# Design review: a minibinder against a Sinocyclocheilus Sushi domain protein

The target is a Sushi domain-containing protein from the fish genus Sinocyclocheilus, and the sequence used may be only part of it. The site consists mainly of short strands and their adjoining loops.

Target sequence: MCAAPNIPNADIVRGQRQKYGVNSRITFKCHPGFEPEEPFEITCDYRGQWIGLRQQCTGMFLLLNKCGPPPDVNDADTIEITRKEYNTGERVEYSCFNKFTLDLRQSFSKYLTCEQGEWRGKIRCLSKYEHASPYISYKHIMM

Starting design, a helical minibinder of 72 residues: GSYSDLTQAEYQEVFRRADEAFDGYERALAGGDPDPVIAEVEALLKKAPNMNRVKTLRPNLLEVKAAAEAAQ

Here is the predicted structure of the unmutated complex.
Amino acid sequence: MCAAPNIPNADIVRGQRQKYGVNSRITFKCHPGFEPEEPFEITCDYRGQWIGLRQQCTGMFLLLNKCGPPPDVNDADTIEITRKEYNTGERVEYSCFNKFTLDLRQSFSKYLTCEQGEWRGKIRCLSKYEHASPYISYKHIMM
Amino acid sequence: GSYSDLTQAEYQEVFRRADEAFDGYERALAGGDPDPVIAEVEALLKKAPNMNRVKTLRPNLLEVKAAAEAAQ
Repeated sequence: MCAAPNIPNADIVRGQRQKYGVNSRITFKCHPGFEPEEPFEITCDYRGQWIGLRQQCTGMFLLLNKCGPPPDVNDADTIEITRKEYNTGERVEYSCFNKFTLDLRQSFSKYLTCEQGEWRGKIRCLSKYEHASPYISYKHIMM
Repeated sequence: GSYSDLTQAEYQEVFRRADEAFDGYERALAGGDPDPVIAEVEALLKKAPNMNRVKTLRPNLLEVKAAAEAAQ
């Protein structure tokens, strides 16, 4: 006999009983906003323990972790007006100042992406002088 | 910075005008009149005070104007 299981943030979708004998199976689905999204099953073993109980409905907080407004980036602006919040997986495109060129070397990109509450990516804008000489500063190029 | 008072269309218009104003700054460096460009940049700053491409132009244009006035 297994005790009635307690899985926070989940609903039983199949197999609910008053008593749980060996080989009883219960299928759960996490509440909206919790992982996993797919139903999962636990099984009562001969020792009276639920096999599969390690599966928990964890907050999609990491997946639903929102980012604040995109960061200020030197020599660039966002192409679109910014919002106060962004979902994980959303990205924001930056545009370099007129006549600056996006650096495509290494891990630089035109996007920052919201990942788990943090803006990820690197954006670097190069003036015409930085293409020819990396030692020339932005201020000298604008003068 | 917050642009909650602007629509996306209005934001893109400021963005475009700022890029055009940069061309005006280059013309002023080459001897053109900085005053119309300064006026445009100041108007853009009223709409989007935190847009980087506008913020960087104002001090540069004032420098060009000061140099032109000193040469008179």

Every structure and outcome here reflects a computational model's view of the interface, and none is a laboratory measurement.

At the start, binder helix 1 runs from target Thr78–Ile81 to target Asn98 and Lys99, while helix 3 meets target Asp77 and Phe97. Each trial mutates the current lead, the best binder so far, and is compared with it. Mutations carry forward only when the variant becomes the lead.

## The surface around target Asp77, Phe97 and Asn98

Trial 1 is D19Q+N52D. Binder Asp19, in helix 1, rests against target Asn98. Binder Asn52, in helix 3, touches target Phe97 and hydrogen-bonds with Asp72, Asp77 and the backbone of Val73 and Ala76. Under these mutations, predicted affinity drops sharply. The model cannot place the variant reliably. Aspartate lacks asparagine's donor group and brings negative charge near acidic target residues, a plausible cause, though D19Q may contribute.

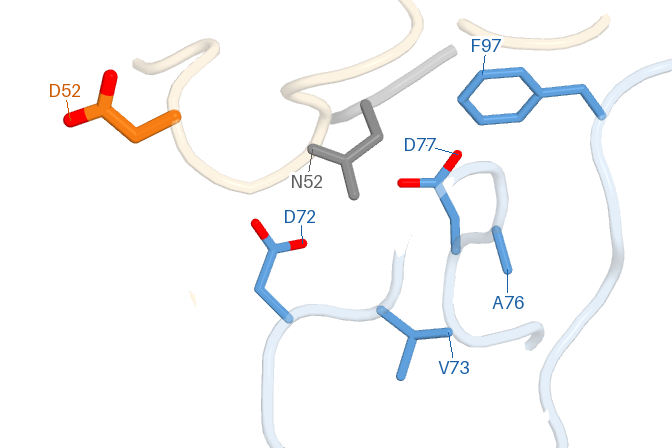
N52D laid onto the earlier pose, with the old side chain gray, the new one orange, and target Asp72, Val73, Ala76, Asp77 and Phe97 blue. Here and below, any dashes link polar atoms that lie close in one sampled model; the discussion ignores those that don't recur across predictions.

Trial 2 is M51H+R53I. Binder Met51, in a loop, only grazes target Asp77. Binder Arg53, in helix 3, forms a salt bridge with that aspartate, lies against target Phe97 and hydrogen-bonds to the backbone of Ser95 and Cys96. This binder is predicted to bind far more weakly than the current lead. No dependable pose emerges, possibly because isoleucine supplies neither arginine's charge nor its side-chain hydrogen bonds.

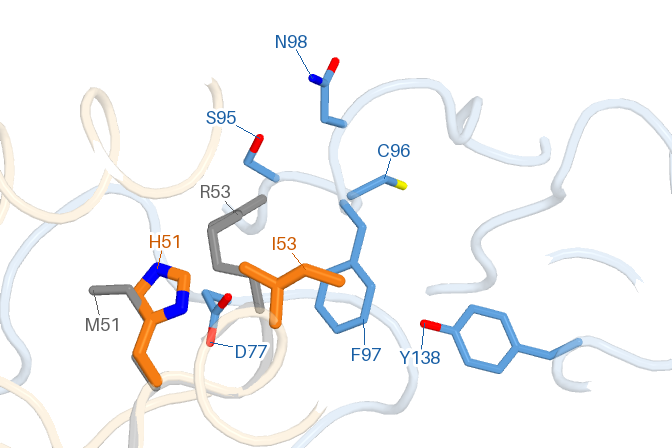
M51H+R53I laid onto the earlier pose, near target Asp77, Ser95, Cys96 and Phe97.

Trial 3 is F15L+A43E. Binder Phe15, in helix 1, touches target Ser95, while Ala43, in helix 2, has no stable partner. The prediction is an improvement in affinity, and this variant becomes the current lead. Leu15 lies against target Asp77 and Ile79, and binder Tyr11 gains packing with target Thr78. The smaller leucine may seat helix 1 better, although Glu43, still out of contact, cannot be excluded as a cause.

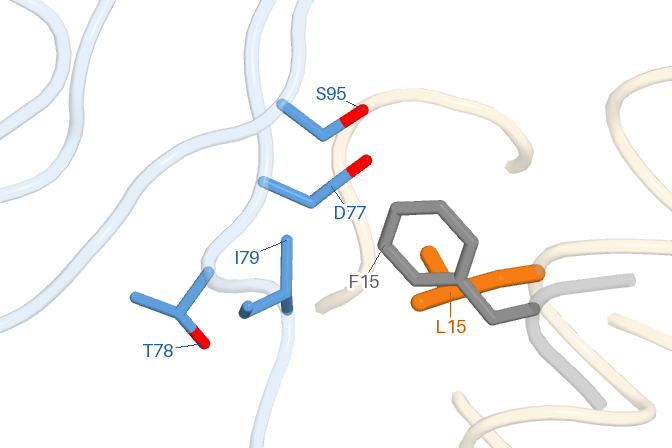
F15L beside target Asp77, Thr78, Ile79 and Ser95.

Trial 4 is D19E+D23N, in helix 1. Both binder aspartates hydrogen-bond with target Asn98, and Asp23 also pairs with target Lys99. With these changes, computed affinity goes down. Glu19 touches Asn98 without hydrogen bonding, and Asn23 keeps its hydrogen bond but loses the salt bridge. This loop seems to favor a short side chain at binder position 19, a negative charge at 23, or both.

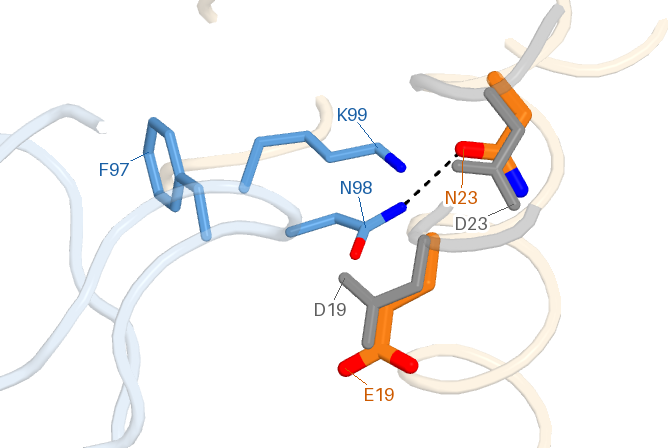
D19E+D23N beside target Phe97, Asn98 and Lys99.

Trial 5 is T7M+R53V. Binder Thr7, in a loop, brushes target Ile81, and binder Arg53 links target Asp77 with Ser95–Phe97. The variant is expected to bind more weakly than the current lead. Met7 settles on Ile81, and Val53 retains packing and the main-chain bond to Asp77, but arginine's salt bridge and bonds to Ser95 and Cys96 disappear. Binder Leu15 also loses its packing. These losses probably outweigh the gains, which include a salt bridge from binder Lys55 to target Asp72.

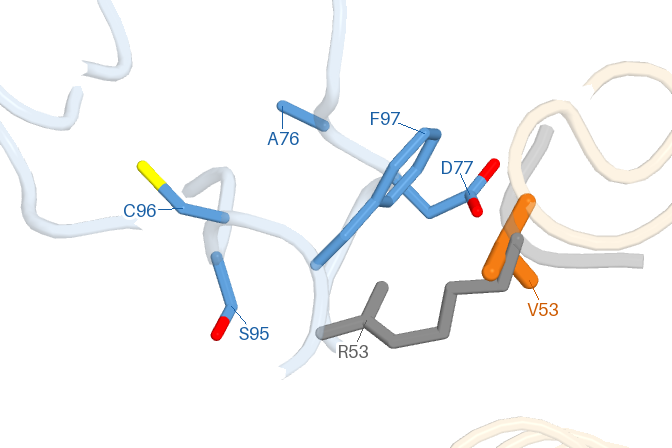
R53V beside target Asp77, Ser95, Cys96 and Phe97.

## Along binder helix 1 and its neighbors

Trial 6 is L6F+Y11V. Binder Leu6, in a loop, skims target Ile81. Binder Tyr11 lies along target Thr78–Ile81 and hydrogen-bonds to Thr78's side chain and backbone. Modelled affinity shows a steep decline from the current lead. The binder's placement becomes uncertain. Valine is probably too short to cover this stretch and has no hydroxyl, though L6F may share the blame.

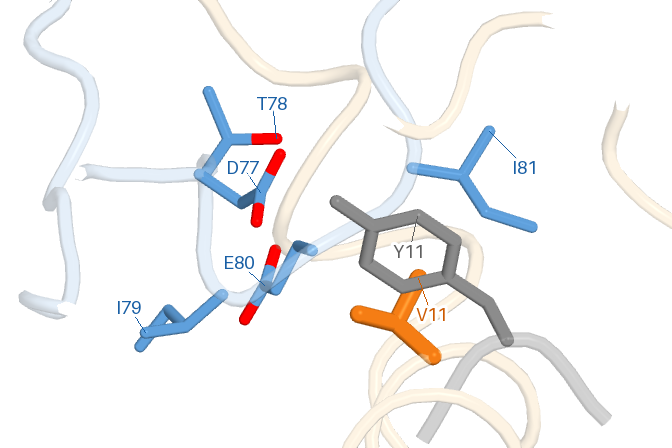
Y11V laid onto the earlier pose, along target Asp77–Ile81.

Trial 7 is Y25S+T56K. Binder Tyr25, in helix 1, makes no lasting contact, and Thr56, in helix 3, leans on target Phe97. Under this pair, predicted affinity holds steady, so the lead stays. Ser25 remains free and Lys56 still meets Phe97, presumably through its aliphatic stem. Some binder contacts with target Ile79 and Asn98 lapse without evident cost.

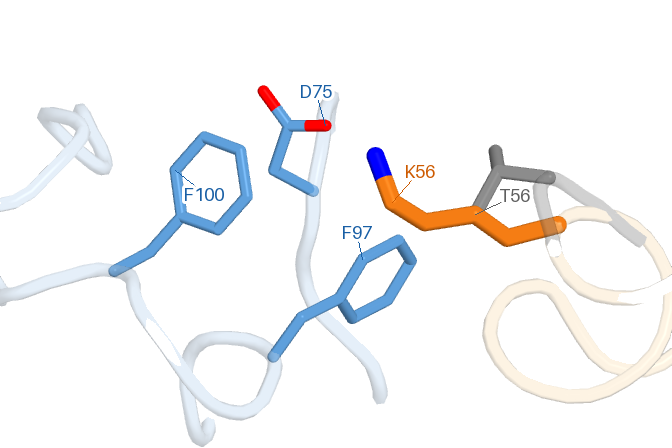
T56K beside target Asp75, Phe97 and Phe100.

Trial 8 is D19Q+E26F, in helix 1. Binder Asp19 touches and hydrogen-bonds with target Asn98, and Glu26 forms a salt bridge with target Lys99. This binder is computed to bind much more weakly than the current lead. Gln19 retains only its main-chain bond. Phe26 contacts target Lys99 and Met142, but the salt bridges from binder positions 23 and 26 vanish. Nonpolar contact seems a poor substitute for this polar network.

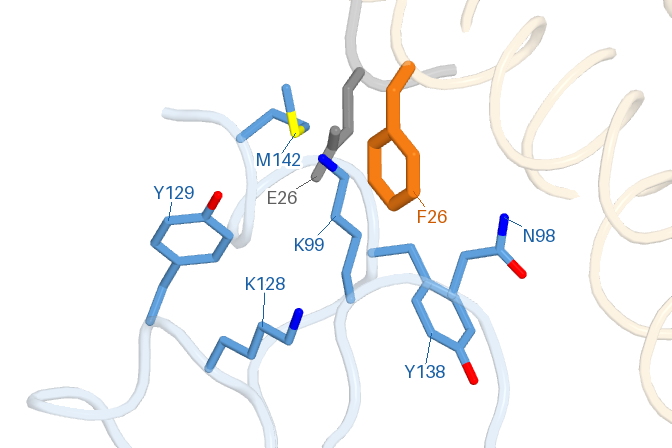
E26F near target Lys99, Lys128, Tyr129 and Met142.

Trial 9 is Q12K+F22W, also in helix 1. Binder Gln12 hydrogen-bonds to the backbone of target Ile79, and Phe22 sits against target Asn98 and Lys99. The affinity prediction improves on the current lead, and both mutations carry forward. Lys12 forms a salt bridge with target Glu80, while Trp22 reaches target Phe97, Asn98, Phe100 and Tyr138. The charge pair and the broader ring among aromatic neighbors are both plausible gains, and this trial cannot separate them.

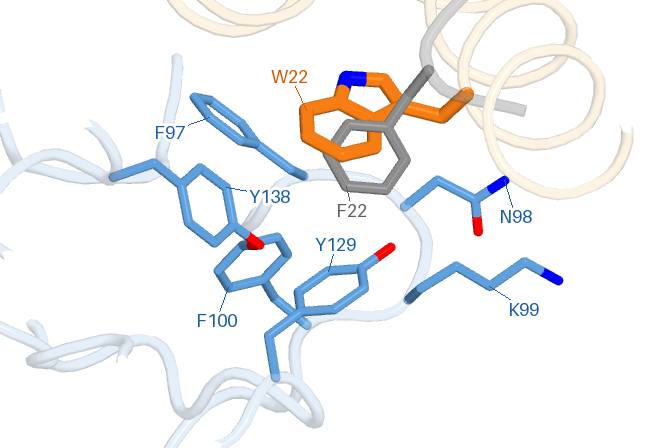
F22W among target Phe97, Asn98, Phe100, Tyr129 and Tyr138.

## The binder's outer surface and the edge at target Ile81

Trial 10 is E42D+A68L. Neither binder Glu42, in helix 2, nor Ala68, in helix 3, consistently touches the target. With these mutations, modelled affinity is about unchanged, and neither is kept. The new side chains also stay out of contact, which fits the outcome.

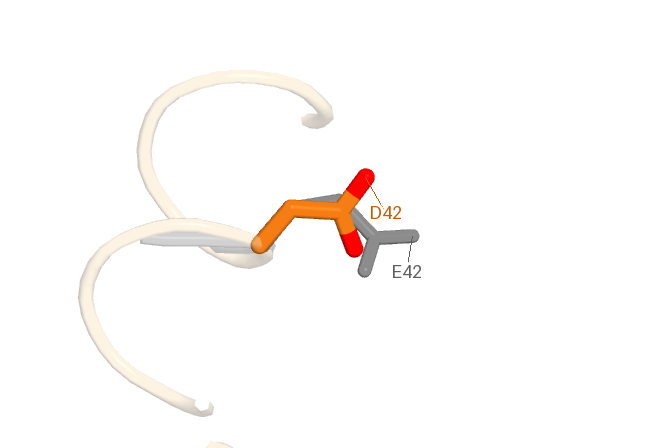
E42D with the old binder laid onto the new pose and no target residue near enough to draw.

Trial 11 is Q8L+P59A. Binder Gln8, in helix 1, touches target Glu80 and Ile81 and hydrogen-bonds to the latter's backbone. Binder Pro59, in helix 3, has no regular partner. The variant is predicted to bind far more weakly than the current lead. Leu8 keeps only the Glu80 contact and Ala59 makes none. Binder Arg53 loses a bond to target Ser95, while binder Glu63 gains a salt bridge with target Lys139. Losing glutamine's hold on the backbone is a likely cause, though an indirect effect of P59A is possible.

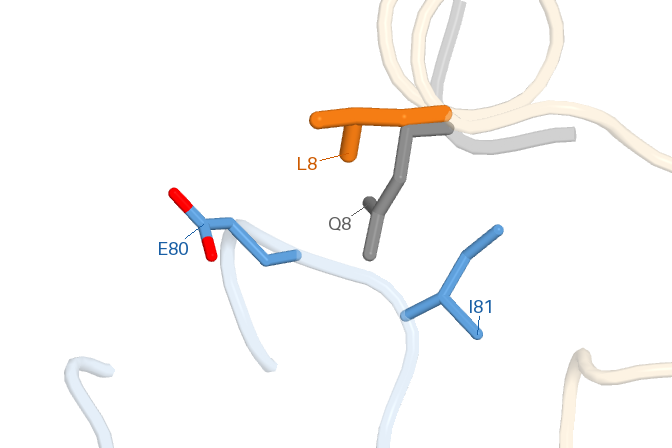
Q8L beside target Glu80 and Ile81.

## Binder helix 3 and the flanking contacts

Trial 12 is L6F+N52S. Binder Leu6 lightly touches target Ile81, and Asn52 hydrogen-bonds to the backbone of target Val73 and Ala76. Under this pair, computed affinity falls steeply. Phe6 remains marginal. Ser52 preserves the contacts with target Asp77 and Phe97 but loses those to Val73 and Ala76, suggesting that serine is too short to replace the amide. Binder Trp22 also trades target Phe100 for Lys99.

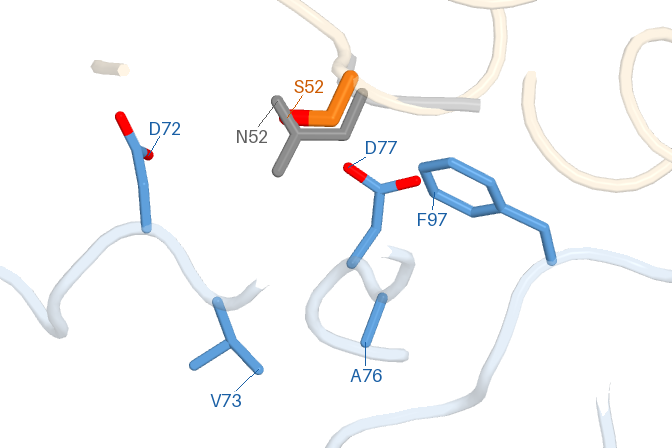
N52S beside target Val73, Ala76, Asp77 and Phe97.

Trial 13 is S2D+E26P. Binder Ser2, in the opening loop, grazes target Ile81 and Thr82, and Glu26 rests on target Lys99. This binder is expected to bind more weakly than the current lead. Asp2 has no stable contact, Pro26 only brushes target Met142 and Met143, and binder Trp22 leaves target Asn98. Proline removes an acid near Lys99 and may also distort helix 1.

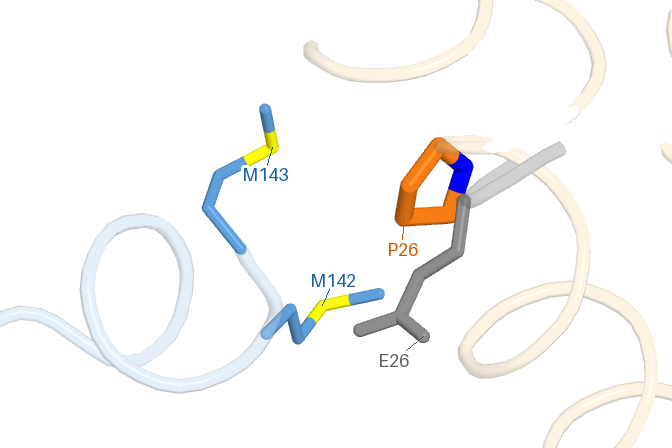
E26P near target Met142 and Met143, with the old binder laid onto the new pose.

Trial 14 is D19N+N52Y. Binder Asp19 adjoins target Asn98, while Asn52 sits between target Phe97 and the backbone of Val73 and Ala76. The prediction is a large decline in affinity. No trustworthy arrangement results. Tyrosine may be too bulky for asparagine's place, and the lost charge at position 19 may add to the cost.

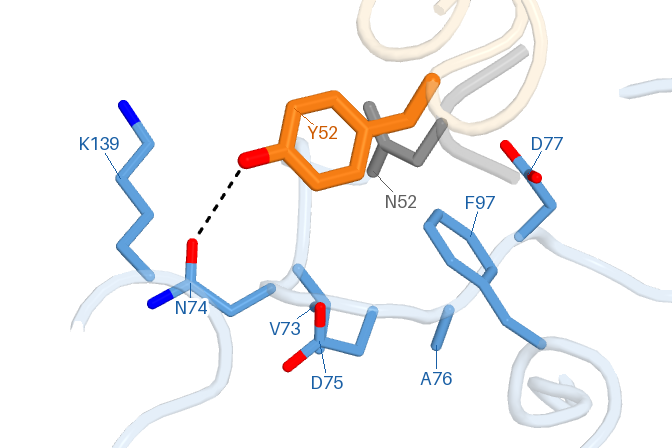
N52Y near target Val73–Asp77 and Phe97.

Trial 15 is Y3I+R53F. Binder Tyr3, in the opening loop, touches target Pro69, and Arg53 engages target Asp77 and Ser95–Phe97. With these changes, modelled affinity goes far down. The model settles on no clear pose. Like isoleucine and valine, phenylalanine cannot supply arginine's polar interactions, which probably contributes.

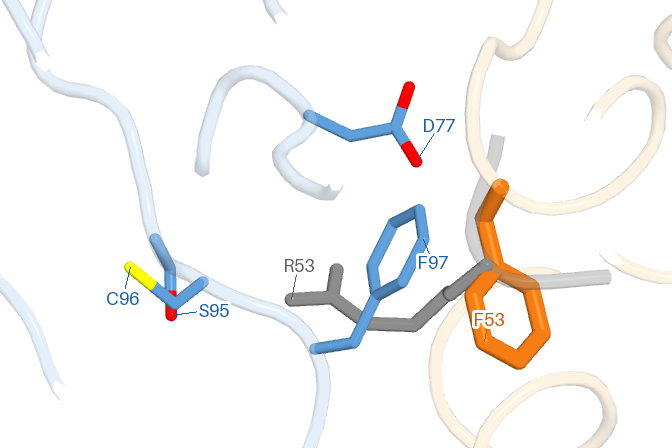
R53F near target Asp77, Ser95, Cys96 and Phe97.

Trial 16 is P59E+A68L. Binder Pro59 and Ala68, both in helix 3, have no sustained target contact. This binder is predicted to bind more strongly than the current lead and replaces it. Neither new residue gains a partner, so their contacts do not explain the result. A68L brought no gain alongside E42D, which points tentatively to P59E, where removing a proline may steady the helix bearing Asn52 and Arg53. However, P59A did not rescue Q8L.

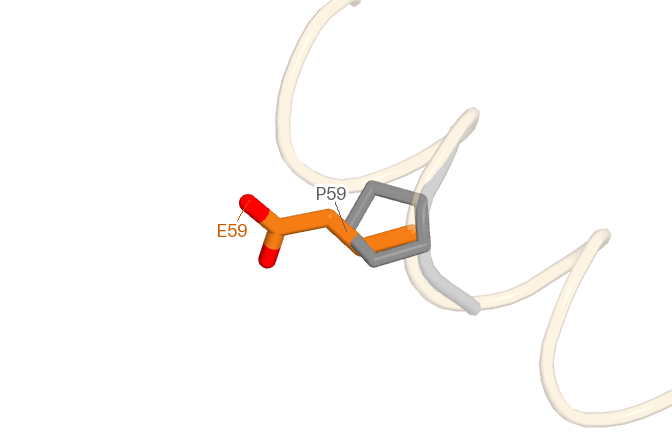
P59E with the old binder laid onto the new pose and no target residue within drawing range.

Trial 17 is Y11R+N52P. Binder Tyr11 covers target Thr78–Ile81, and Asn52 bonds to target Ala76 and, through its own backbone, to Asp77. Under these mutations, predicted affinity plunges. The pose is too uncertain to read. Proline has neither a backbone NH nor a side-chain amide, and arginine lacks tyrosine's ring, so either change could be responsible.

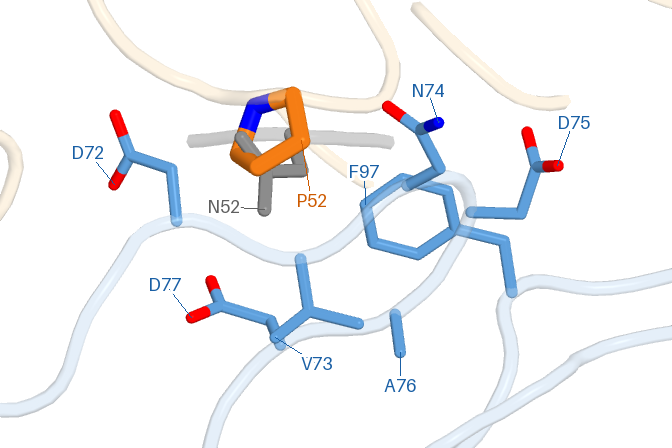
N52P near target Asp72–Asp77 and Phe97.

## The middle of binder helix 1

Trial 18 is L15M+D19Q. Binder Leu15 contacts target Ile79, and Asp19 contacts target Asn98. Computed affinity shows a large decline from the current lead. Met15 only skims target Asp77–Ile79, while Gln19 keeps the Asn98 contacts. Binder Tyr11 loses packing with target Thr78, Trp22 leaves target Phe100, and Asp23 loses its bond to Asn98. The longer side chains may nudge helix 1 out of place.

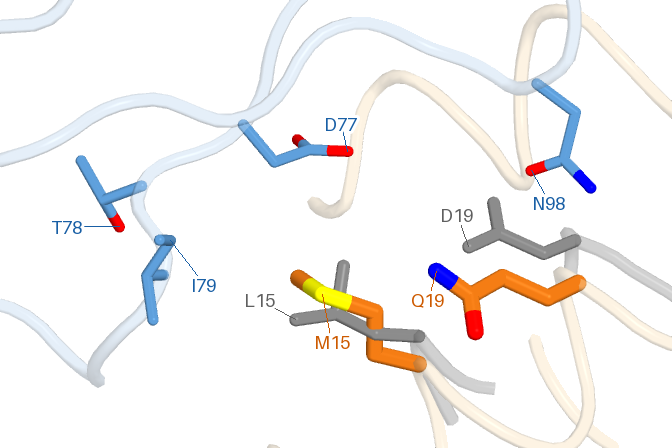
L15M+D19Q beside target Asp77, Thr78, Ile79 and Asn98.

## The whole interface

The best design comes from trial 16 and carries Q12K+F15L+F22W+A43E+P59E+A68L. Its interface is confidently modelled, and it is predicted to bind far better than the starting design.

Final sequence: GSYSDLTQAEYKEVLRRADEAWDGYERALAGGDPDPVIAEVEELLKKAPNMNRVKTLRENLLEVKAALEAAQ

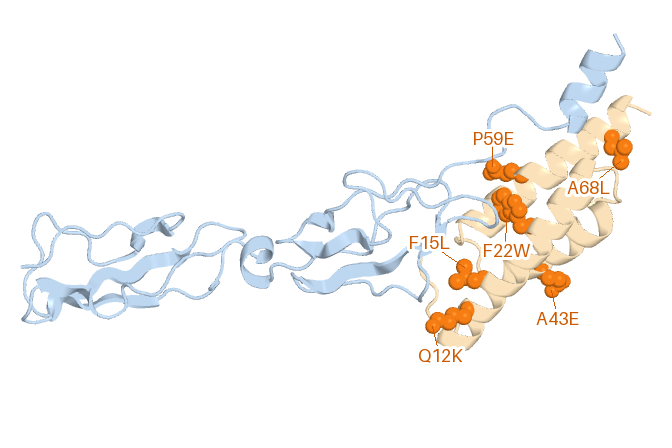
The final complex, with the target pale blue, the binder pale orange and side chains that differ from the start as orange spheres.

On binder helix 3, the predictions favor Asn52, a compact amide that bonds to the backbone of target Ala76, and Arg53, a long cation linking target Asp77 to Ser95 and Cys96. Both lie against target Phe97, as does position 56, which appears to accept threonine or lysine.

On helix 1, they favor the Gln8 amide at target Ile81, the Tyr11 ring and hydroxyl along target Thr78–Ile81, a positive Lys12 facing target Glu80, and a nonpolar Leu15 on target Ile79. Further along, they favor a short Asp19 at target Asn98 and a broad Trp22 among target Phe97, Phe100 and Tyr129. The acids Asp23 and Glu26 pair with target Lys99 and Lys128, respectively.

Because mutations came in pairs, each single-position preference is an inference. Still, every variant that replaces binder Gln8, Tyr11, Asp19, Asp23, Glu26, Asn52 or Arg53 is predicted to bind more weakly. The predictions favor keeping those residues, avoiding proline in the contacting helices, and not trading hydrogen bonds or salt bridges for nonpolar bulk.